The target is a NERD domain-containing protein from Actinoplanes, possibly a single domain of it.

Target sequence: MPDSRGRWRPFRREATKVRELPSLGPAWHIVDWTPPRDFDEPIADRFLAIGPGGVFSVLVVAHGRTRVLLAGDVIQSEGKRYTYVHEARRSAQEVSRQFSTVIGHNVPVTAVLVLDGDGVISVHGLPKDCLVATGPELDRLLLATGARISAGTAGKLARAARWLPRPGVPPS

Starting minibinder sequence: MKKISEKELEKLIKKFAKDNMEYLKKNGLPDDESLIRGIRLFAAMLYLKALDKKMTKEEVEELAEKFKEKYKKIVKKTKEELR

Predicted starting complex, target first:
């Protein structure tokens, strides 16, 4: 259920369960990517998943029992439109820019939006350049991306990611 | 000299970040996001370079000191431009 301000309130416990990707094995690494704790409570959880399939920037939106409509780049619920697909893309682009700067060559990062909840999700079109999954599907989706980098490279990226800037003020 | 261990490297990088953040705070620019992001980007670069090039502790410290000298100049210039 959205809070009194019309936002979905992430339950920390549910978002943490999405991060528990037990099927991925030890070659995959989860790096917290939560924005600095500011004055507004975030309605979504963010992390990086880094493994043989590459680098994934994951935005989790907990929708509870609320019905959600996905139509291309638009997420709609209870008559209101949300830009989470654009947010997921922007986050992935920033992570890619940071890694590319640090490494000195392009590091692709895949945007992932997770819609986590028990409510019905109606899909009327998939976005471009952003993977969409439910919480329970996420590890299977990540495994299906194949192998793009070695386990050694994934490990180095994950360890270096701990030092990178987290997202700051939302527009930047 | 021996290649720096990951635990030693993490300790040095944490100290590096702390020292530069304290310098920024003392010099009147404590929340400048561009300068803070610079510290973090260099920390990530230093981590990867130390592992890839099998750097010694002394080599990591030398590179960190070079950054600190450049960073101090940037902070001073930024402060003067804001006057």
């Amino acid at each position: 259920m959205p809070d009194s301000r019309g936002r979905w309130r992430p339950f920390r416990r549910e978002a943490t369960k999405v991060r528990e990707l037990p099927s991925l094995g030890p070659a995959w690494h989860i790096v917290d990517w939560t924005p600095p704790r500011d004055f507004d409570e975030p309605i979504a959880d963010r992390f990086l998943a880094i493994g043989p399939g590459g680098v994934f920037s994951v935005l989790v939106v907990a929708h509870g029992r609320t019905r959600v409509l996905l139509a291309g780049d638009v997420i709609q619920s209870e008559g209101k439109r949300y830009t989470y697909v654009h947010e997921a893309r922007r986050s992935a682009q920033e992570v890619s820019r940071q890694f590319s700067t640090v490494i000195g060559h392009n590091v692709p990062v895949t945007a992932v939006l997770v819609l986590d909840g028990d409510g019905v999700i109606s899909v009327h079109g998939l976005p471009k350049d952003c993977l969409v999954a439910t919480g329970p599907e996420l590890d299977r989706l990540l495994l299906a991306t194949g192998a793009r980098i070695s386990a050694g490279t994934a490990g180095k990226l994950a360890r270096a990611a701990r030092w990178l800037p987290r997202p700051g003020v939302p527009p930047s | 000299m021996k290649k720096i261990s990951e635990k030693e490297l993490e300790k040095l990088i944490k100290k590096f970040a702390k020292d530069n953040m304290e310098y920024l705070k003392k010099n009147g620019l404590p929340d400048d996001e561009s300068l803070i992001r610079g510290i973090r980007l260099f920390a990530a670069m230093l981590y990867l370079k130390a592992l890839d090039k099998k750097m010694t502790k002394e080599e990591v410290e030398e590179l960190a000191e070079k950054f600190k000298e450049k960073y101090k100049k940037i902070v001073k210039k930024t402060k003067e431009e804001l006057r």

All structures and all effects of mutations described here are model predictions, not measurements.

The first design carries the binder mutations E6R and E10P, and predicted binding is much weaker than for the starting sequence, which remains the baseline. In the baseline, these helix 1 glutamates form salt bridges, E6 with target R159 and E10 with target R162, and E10 also rests against target W163. The model cannot place the mutant reliably, but an arginine facing R159 and a proline disrupting the helix are both plausible causes.

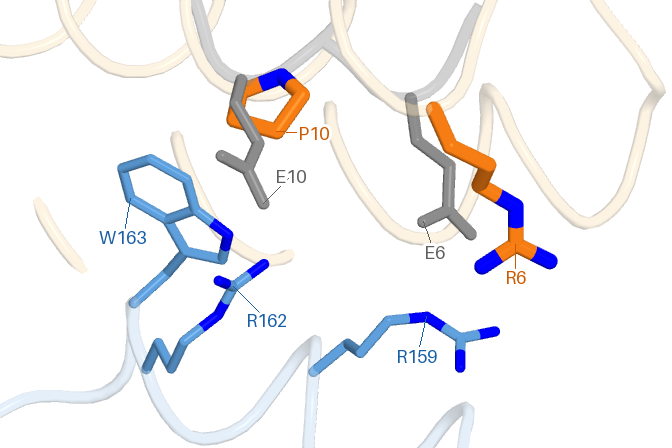
Binder mutations E6R and E10P are overlaid on the baseline pose near target R159, R162 and W163, with old side chains gray, new ones orange and target residues blue. Throughout, dashed lines are the polar contacts of just the one model drawn; the text goes by what most predictions agree on, which may be fewer bonds.

With E10S, Y47Q and L51F, computed binding goes down sharply. Binder Y47, on helix 2, hydrogen-bonds to target R159 and lies against target R159, A160 and W163, while binder L51 only grazes R159. No dependable complex emerges for this design. Losing the E10 salt bridge, putting a polar glutamine on a largely nonpolar patch and enlarging residue 51 could each contribute.

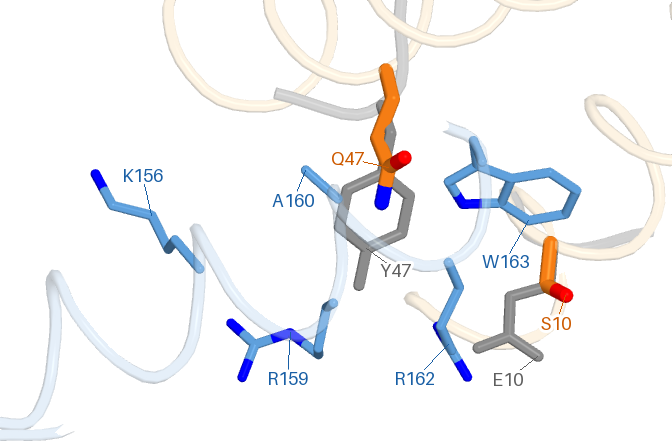
Binder Y47Q and E10S are overlaid on the baseline pose beside target K156, R159, A160, R162 and W163.

R37D alone leaves predicted binding about the same and is not kept. Binder R37, on helix 2, forms a salt bridge with target E94 but also sits near the like charge of target R97. Aspartate gives up both interactions and retains the contact with target P165. Binder M21 and I36 now reach target P171, and binder R40 hydrogen-bonds to the backbone of target P170. These gains may offset the lost salt bridge and a lost contact between binder A44 and target L164.

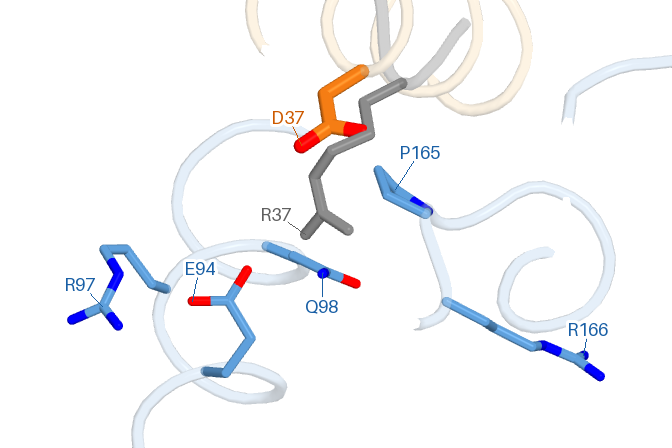
Binder R37D is shown with target E94, R97, Q98, P165 and R166.

Combining R40N, L48W and D52S on helix 2 makes predicted binding stronger, and this design becomes the baseline. Where binder R40 lies along target W163, L164 and P165, N40 hydrogen-bonds to the W163 backbone and touches P165 and P171. Binder W48 keeps the leucine's contacts with target I103 and K156 and exchanges A160 for V102 and L157. Binder S52 gives up the salt bridge to target K156, while binder M21 and I36 gain contacts in the target's P170–P171 stretch. Fuller coverage of the hydrophobic patch and the backbone hydrogen bond may explain the gain, though no mutation can be credited individually.

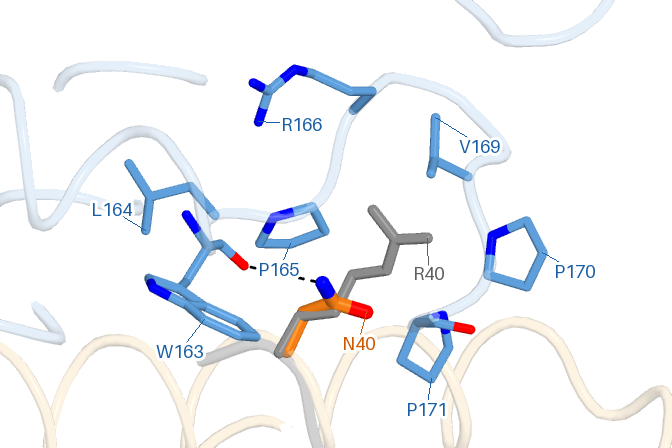
Binder R40N is shown with target W163, L164, P165, R166, V169, P170 and P171.

On this baseline, R37D makes the design far less likely to bind, by the model. Here binder R37 pairs with target E94, contacts P165 and hydrogen-bonds to the backbone of target R166. Aspartate would face E94 with a like charge, and the mutant has no trustworthy placement. Because the same mutation is neutral in the starting design, the interface appears to have become more dependent on R37.

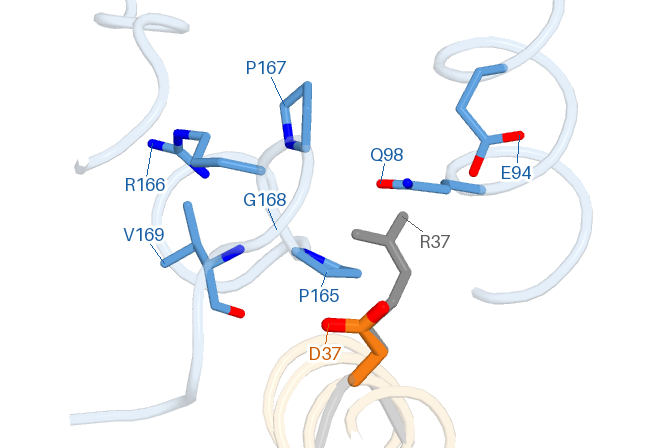
Binder R37D is overlaid on the baseline pose near target E94, Q98 and P165 through V169.

Predicted binding is weaker with M45L, so methionine stays. Both side chains contact target V102 from binder helix 2, and the local contacts do not explain the difference. Farther away, binder M21 and I36 lose their hold on the target's P170–P171 stretch, which may mean that the branched leucine seats the helix differently.

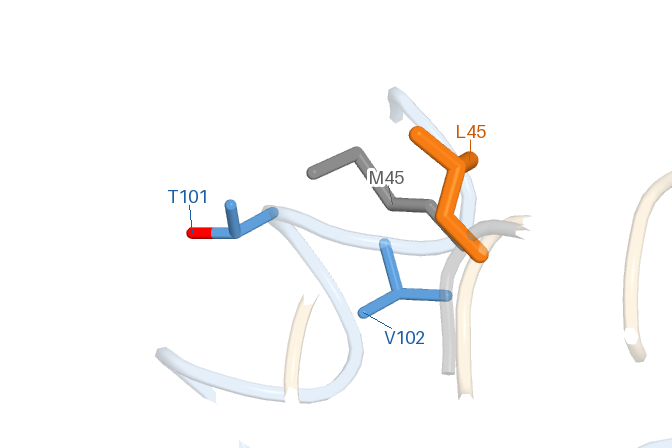
Binder M45L is shown beside target T101 and V102.

Computed binding also goes down with A43G. The methyl group of binder A43 rests on target W163, whereas glycine makes no lasting contact, and binder M21, I36 and I39 lose contacts with target P170 or P171. Glycine probably both removes a snug nonpolar contact and makes helix 2 less stable.

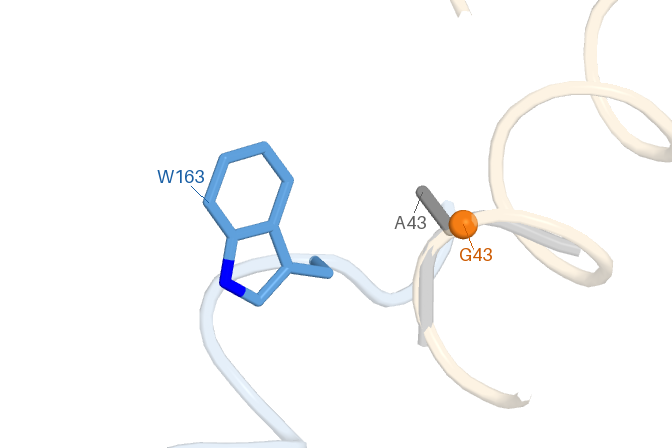
Binder A43G is shown beside target W163.

Y47L with W48F leaves computed binding essentially unchanged, and the baseline stands. Binder L47 still touches target R159 but lacks the tyrosine's contact with W163 and its hydrogen bond to R162. Binder F48 keeps target V102, I103 and K156, trading L157 for A160. Elsewhere, binder M45 gains target T101, binder E10 loses its salt bridge, and binder A44 loses target W163. This pair of smaller hydrophobic residues seems to serve about as well as the larger pair.

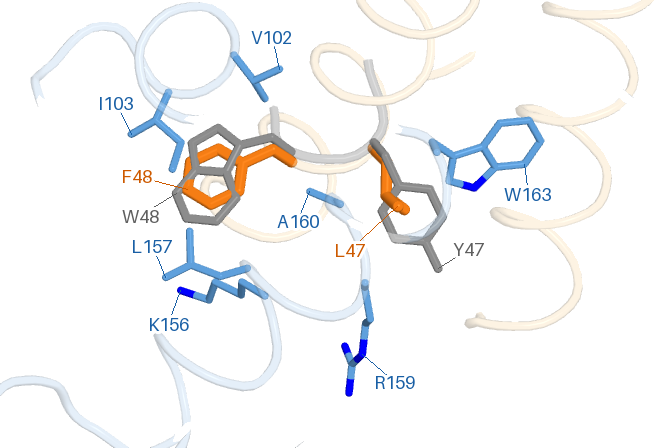
Binder W48F and Y47L are shown with target V102, I103, K156, L157, R159, A160 and W163.

The R37Q design has much weaker predicted binding. Glutamine preserves the contact with target P165 but makes neither the salt bridge to E94 nor the hydrogen bond to the R166 backbone, and binder N40 parts from target P171. A neutral polar side chain apparently cannot replace the charge and reach of arginine in this baseline.

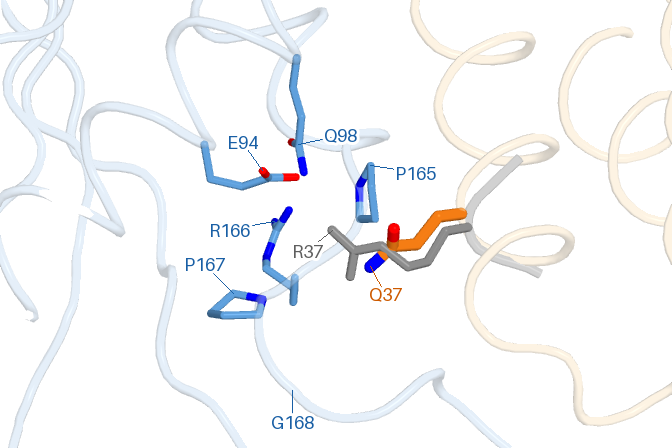
Binder R37Q is shown with target E94, Q98 and P165 through G168.

Together, K14L, R37H and A43I send computed binding far down. In the baseline, binder K14 and A43 both touch target W163, while binder R37 links target E94 to the loop at R166. The model finds no reliable arrangement for the mutant. Histidine is probably too short and too weakly charged to make that link, and isoleucine may crowd W163, but the effects cannot be separated.

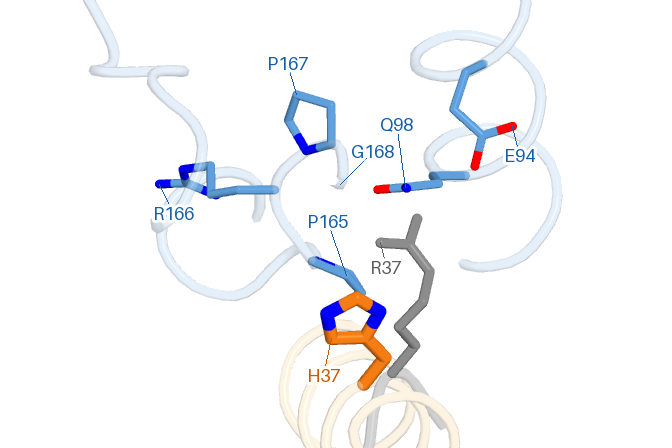
Binder R37H is shown with target E94, Q98 and P165 through G168.

A design with K14I, R37K and L41A is much less likely to bind, according to the model. Binder K37 keeps the positive charge, yet retains only the contact with target P165. Binder I14 hardly reaches target W163, and A41 lacks the leucine's close fit against target Q98 and P165. Binder M21 and I36 also let go of the target's P170–P171 stretch. Thinner packing and the loss of arginine's polar contacts may both matter.

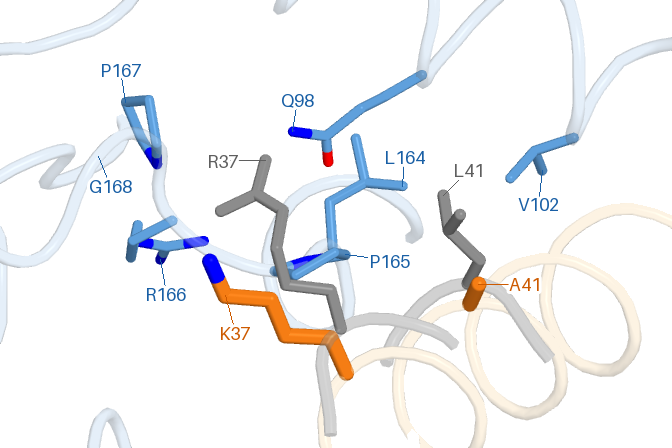
Binder R37K and L41A are shown with target Q98, V102 and L164 through G168.

Predicted binding is again much weaker with E6A, E33S and L41E. Alanine cannot form the salt bridge from binder E6 to target R159, and glutamate puts a charge where binder L41 nestles against target Q98 and P165. Binder E33 only brushes target G168, so its replacement seems a less likely cause. The mutant's position on the target is too uncertain to check these ideas.

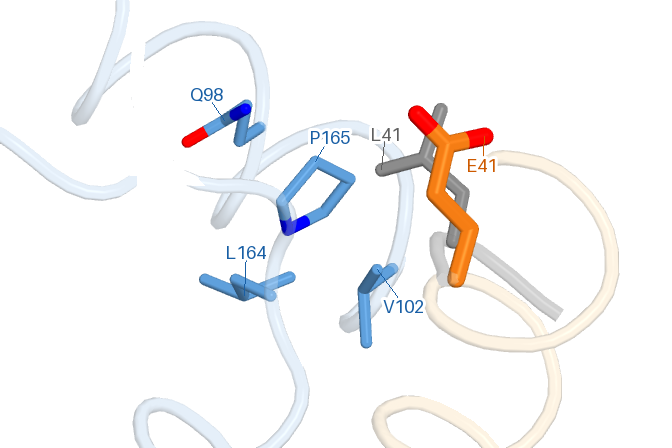
Binder L41E is shown with target Q98, V102, L164 and P165.

Computed binding goes up with I13A and L82M, and both enter the baseline. Binder residue 13, on helix 1, touches target W163 as either isoleucine or alanine, and residue 82, on helix 3, has no persistent target contact in either form. The salt bridge from binder E10 to target R162 disappears, so it seems dispensable here. A smaller residue 13 may let W163 settle between the binder helices, but the contacts do not account for the gain.

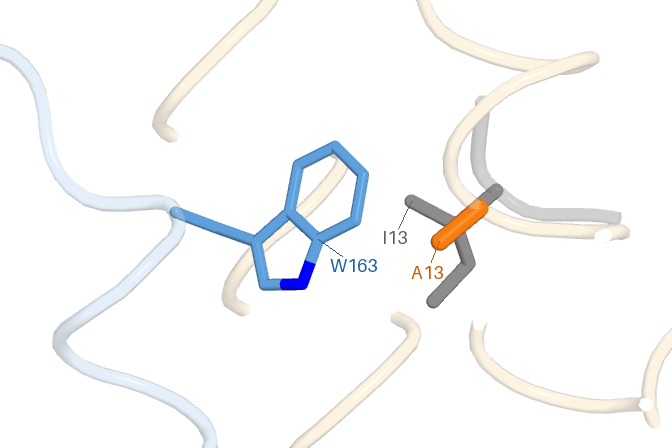
Binder I13A is shown beside target W163.

E6D with I39V makes predicted binding much weaker. Each mutation shortens a side chain by one carbon: binder D6 no longer pairs with target R159, and V39 no longer touches target P171. The binder shifts, bringing its F16, Y23 and L29 against target T101, E94 and G168, respectively. Its A13 and K14 leave target W163, and its I36 leaves P171. Side-chain reach appears to matter at one or both mutated positions.

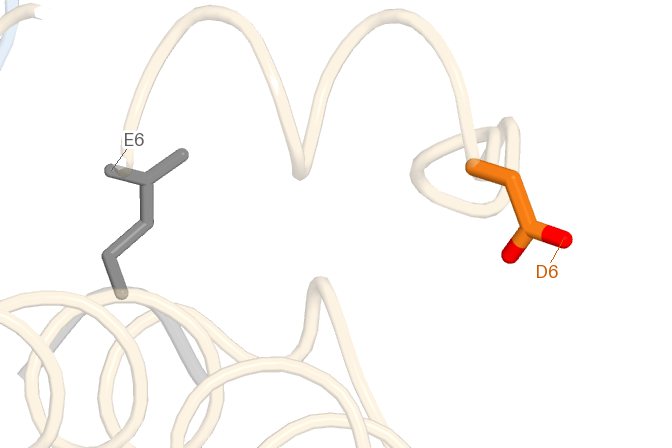
Binder E6D is shown with the baseline binder overlaid on the new pose and no target residue near enough to draw.

With E33K, R37D and N40R, the design is about as likely to bind as the baseline, by the model, and is not adopted. Binder residue 33 stays at the fringe of the target loop, and D37 keeps target P165 while losing the bonds to E94 and R166. Binder R40, although close to the like charge of target R166, extends the asparagine's backbone hydrogen bonding from target W163 to R162 and L164 as well. This may compensate for losing R37, consistent with the tolerance of R37D in the starting design, which also has R40.

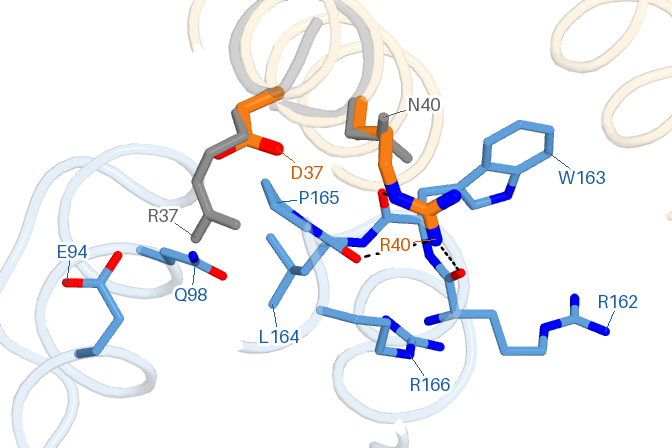
Binder N40R and R37D are shown with target E94, Q98 and R162 through R166.

Computed binding falls steeply with I36H and Y47V. In the baseline, binder I36 lies against target P170 and P171, and binder Y47 against target R159 and W163. The model gives no credible pose for the mutant. A polar histidine may suit the proline rings poorly, or valine may cover too little of the target helix, and this design alone cannot distinguish the two.

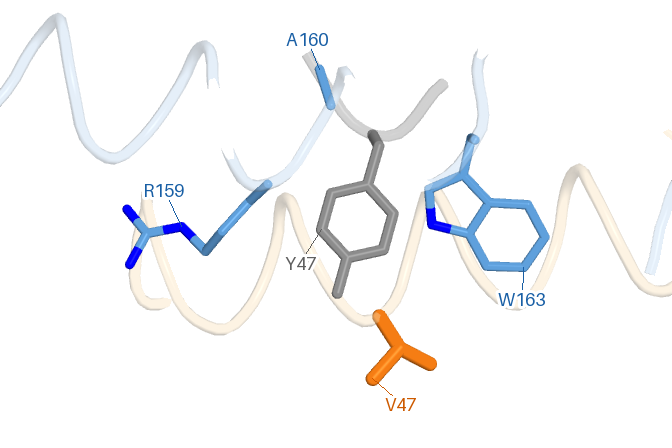
Binder Y47V is overlaid on the baseline pose near target R159, A160 and W163.

Y47V by itself gives stronger predicted binding and is kept. Valine contacts target R159 and W163 just as tyrosine does, so the aromatic ring appears unnecessary. Binder I36 and N40 lose contact with target P171, and the contacts offer no clear reason for the improvement. Since the preceding design differs from this one only by I36H, the histidine accounts for that drop, at least alongside V47.

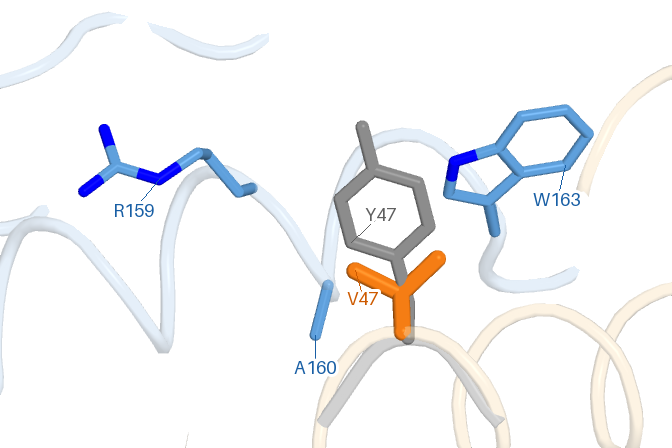
Binder Y47V is shown with target R159, A160 and W163.

This design is the best overall, with much stronger predicted binding than the start. It carries I13A, R40N, Y47V, L48W, D52S and L82M.

Final sequence: MKKISEKELEKLAKKFAKDNMEYLKKNGLPDDESLIRGINLFAAMLVWKALSKKMTKEEVEELAEKFKEKYKKIVKKTKEEMR

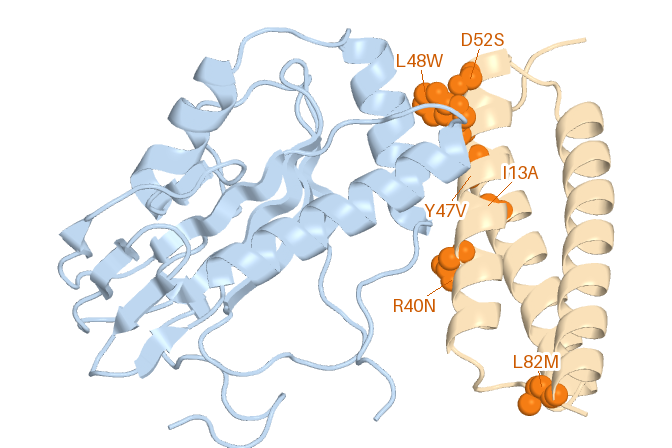
The whole final complex is shown with the target pale blue, the binder pale orange and the side chains that differ from the start as orange spheres.

The predictions favor a binder that surrounds target W163 with mostly compact nonpolar side chains, here A13, A43, A44 and V47, together with K14. They also favor hydrophobic cover for the neighboring target helices. Binder W48 spans target V102, I103, K156, L157 and A160, with phenylalanine tolerated alongside L47. Binder M45 is preferred to leucine against target V102, and binder L41 sits on target Q98 and P165.

Along the target segment from R162 to R166, the model favors side chains that hydrogen-bond to the backbone. Binder N40 does best with R37, although the final model shows that arginine only resting on target P165, and replacing R37 is tolerated only in designs with R40. Binder E6 supplies a salt bridge to target R159, and every design that changes it fares much worse, though always with other mutations present. The salt bridges from binder E10 and D52 appear expendable.

The predictions argue against glycine at binder position 43, histidine at 36, and losing R37 while N40 is present. Less certainly, because the evidence comes from combined mutations, they also disfavor proline in helix 1, a bulky residue at 43, a polar glutamine at 47, and a small or charged residue at 41.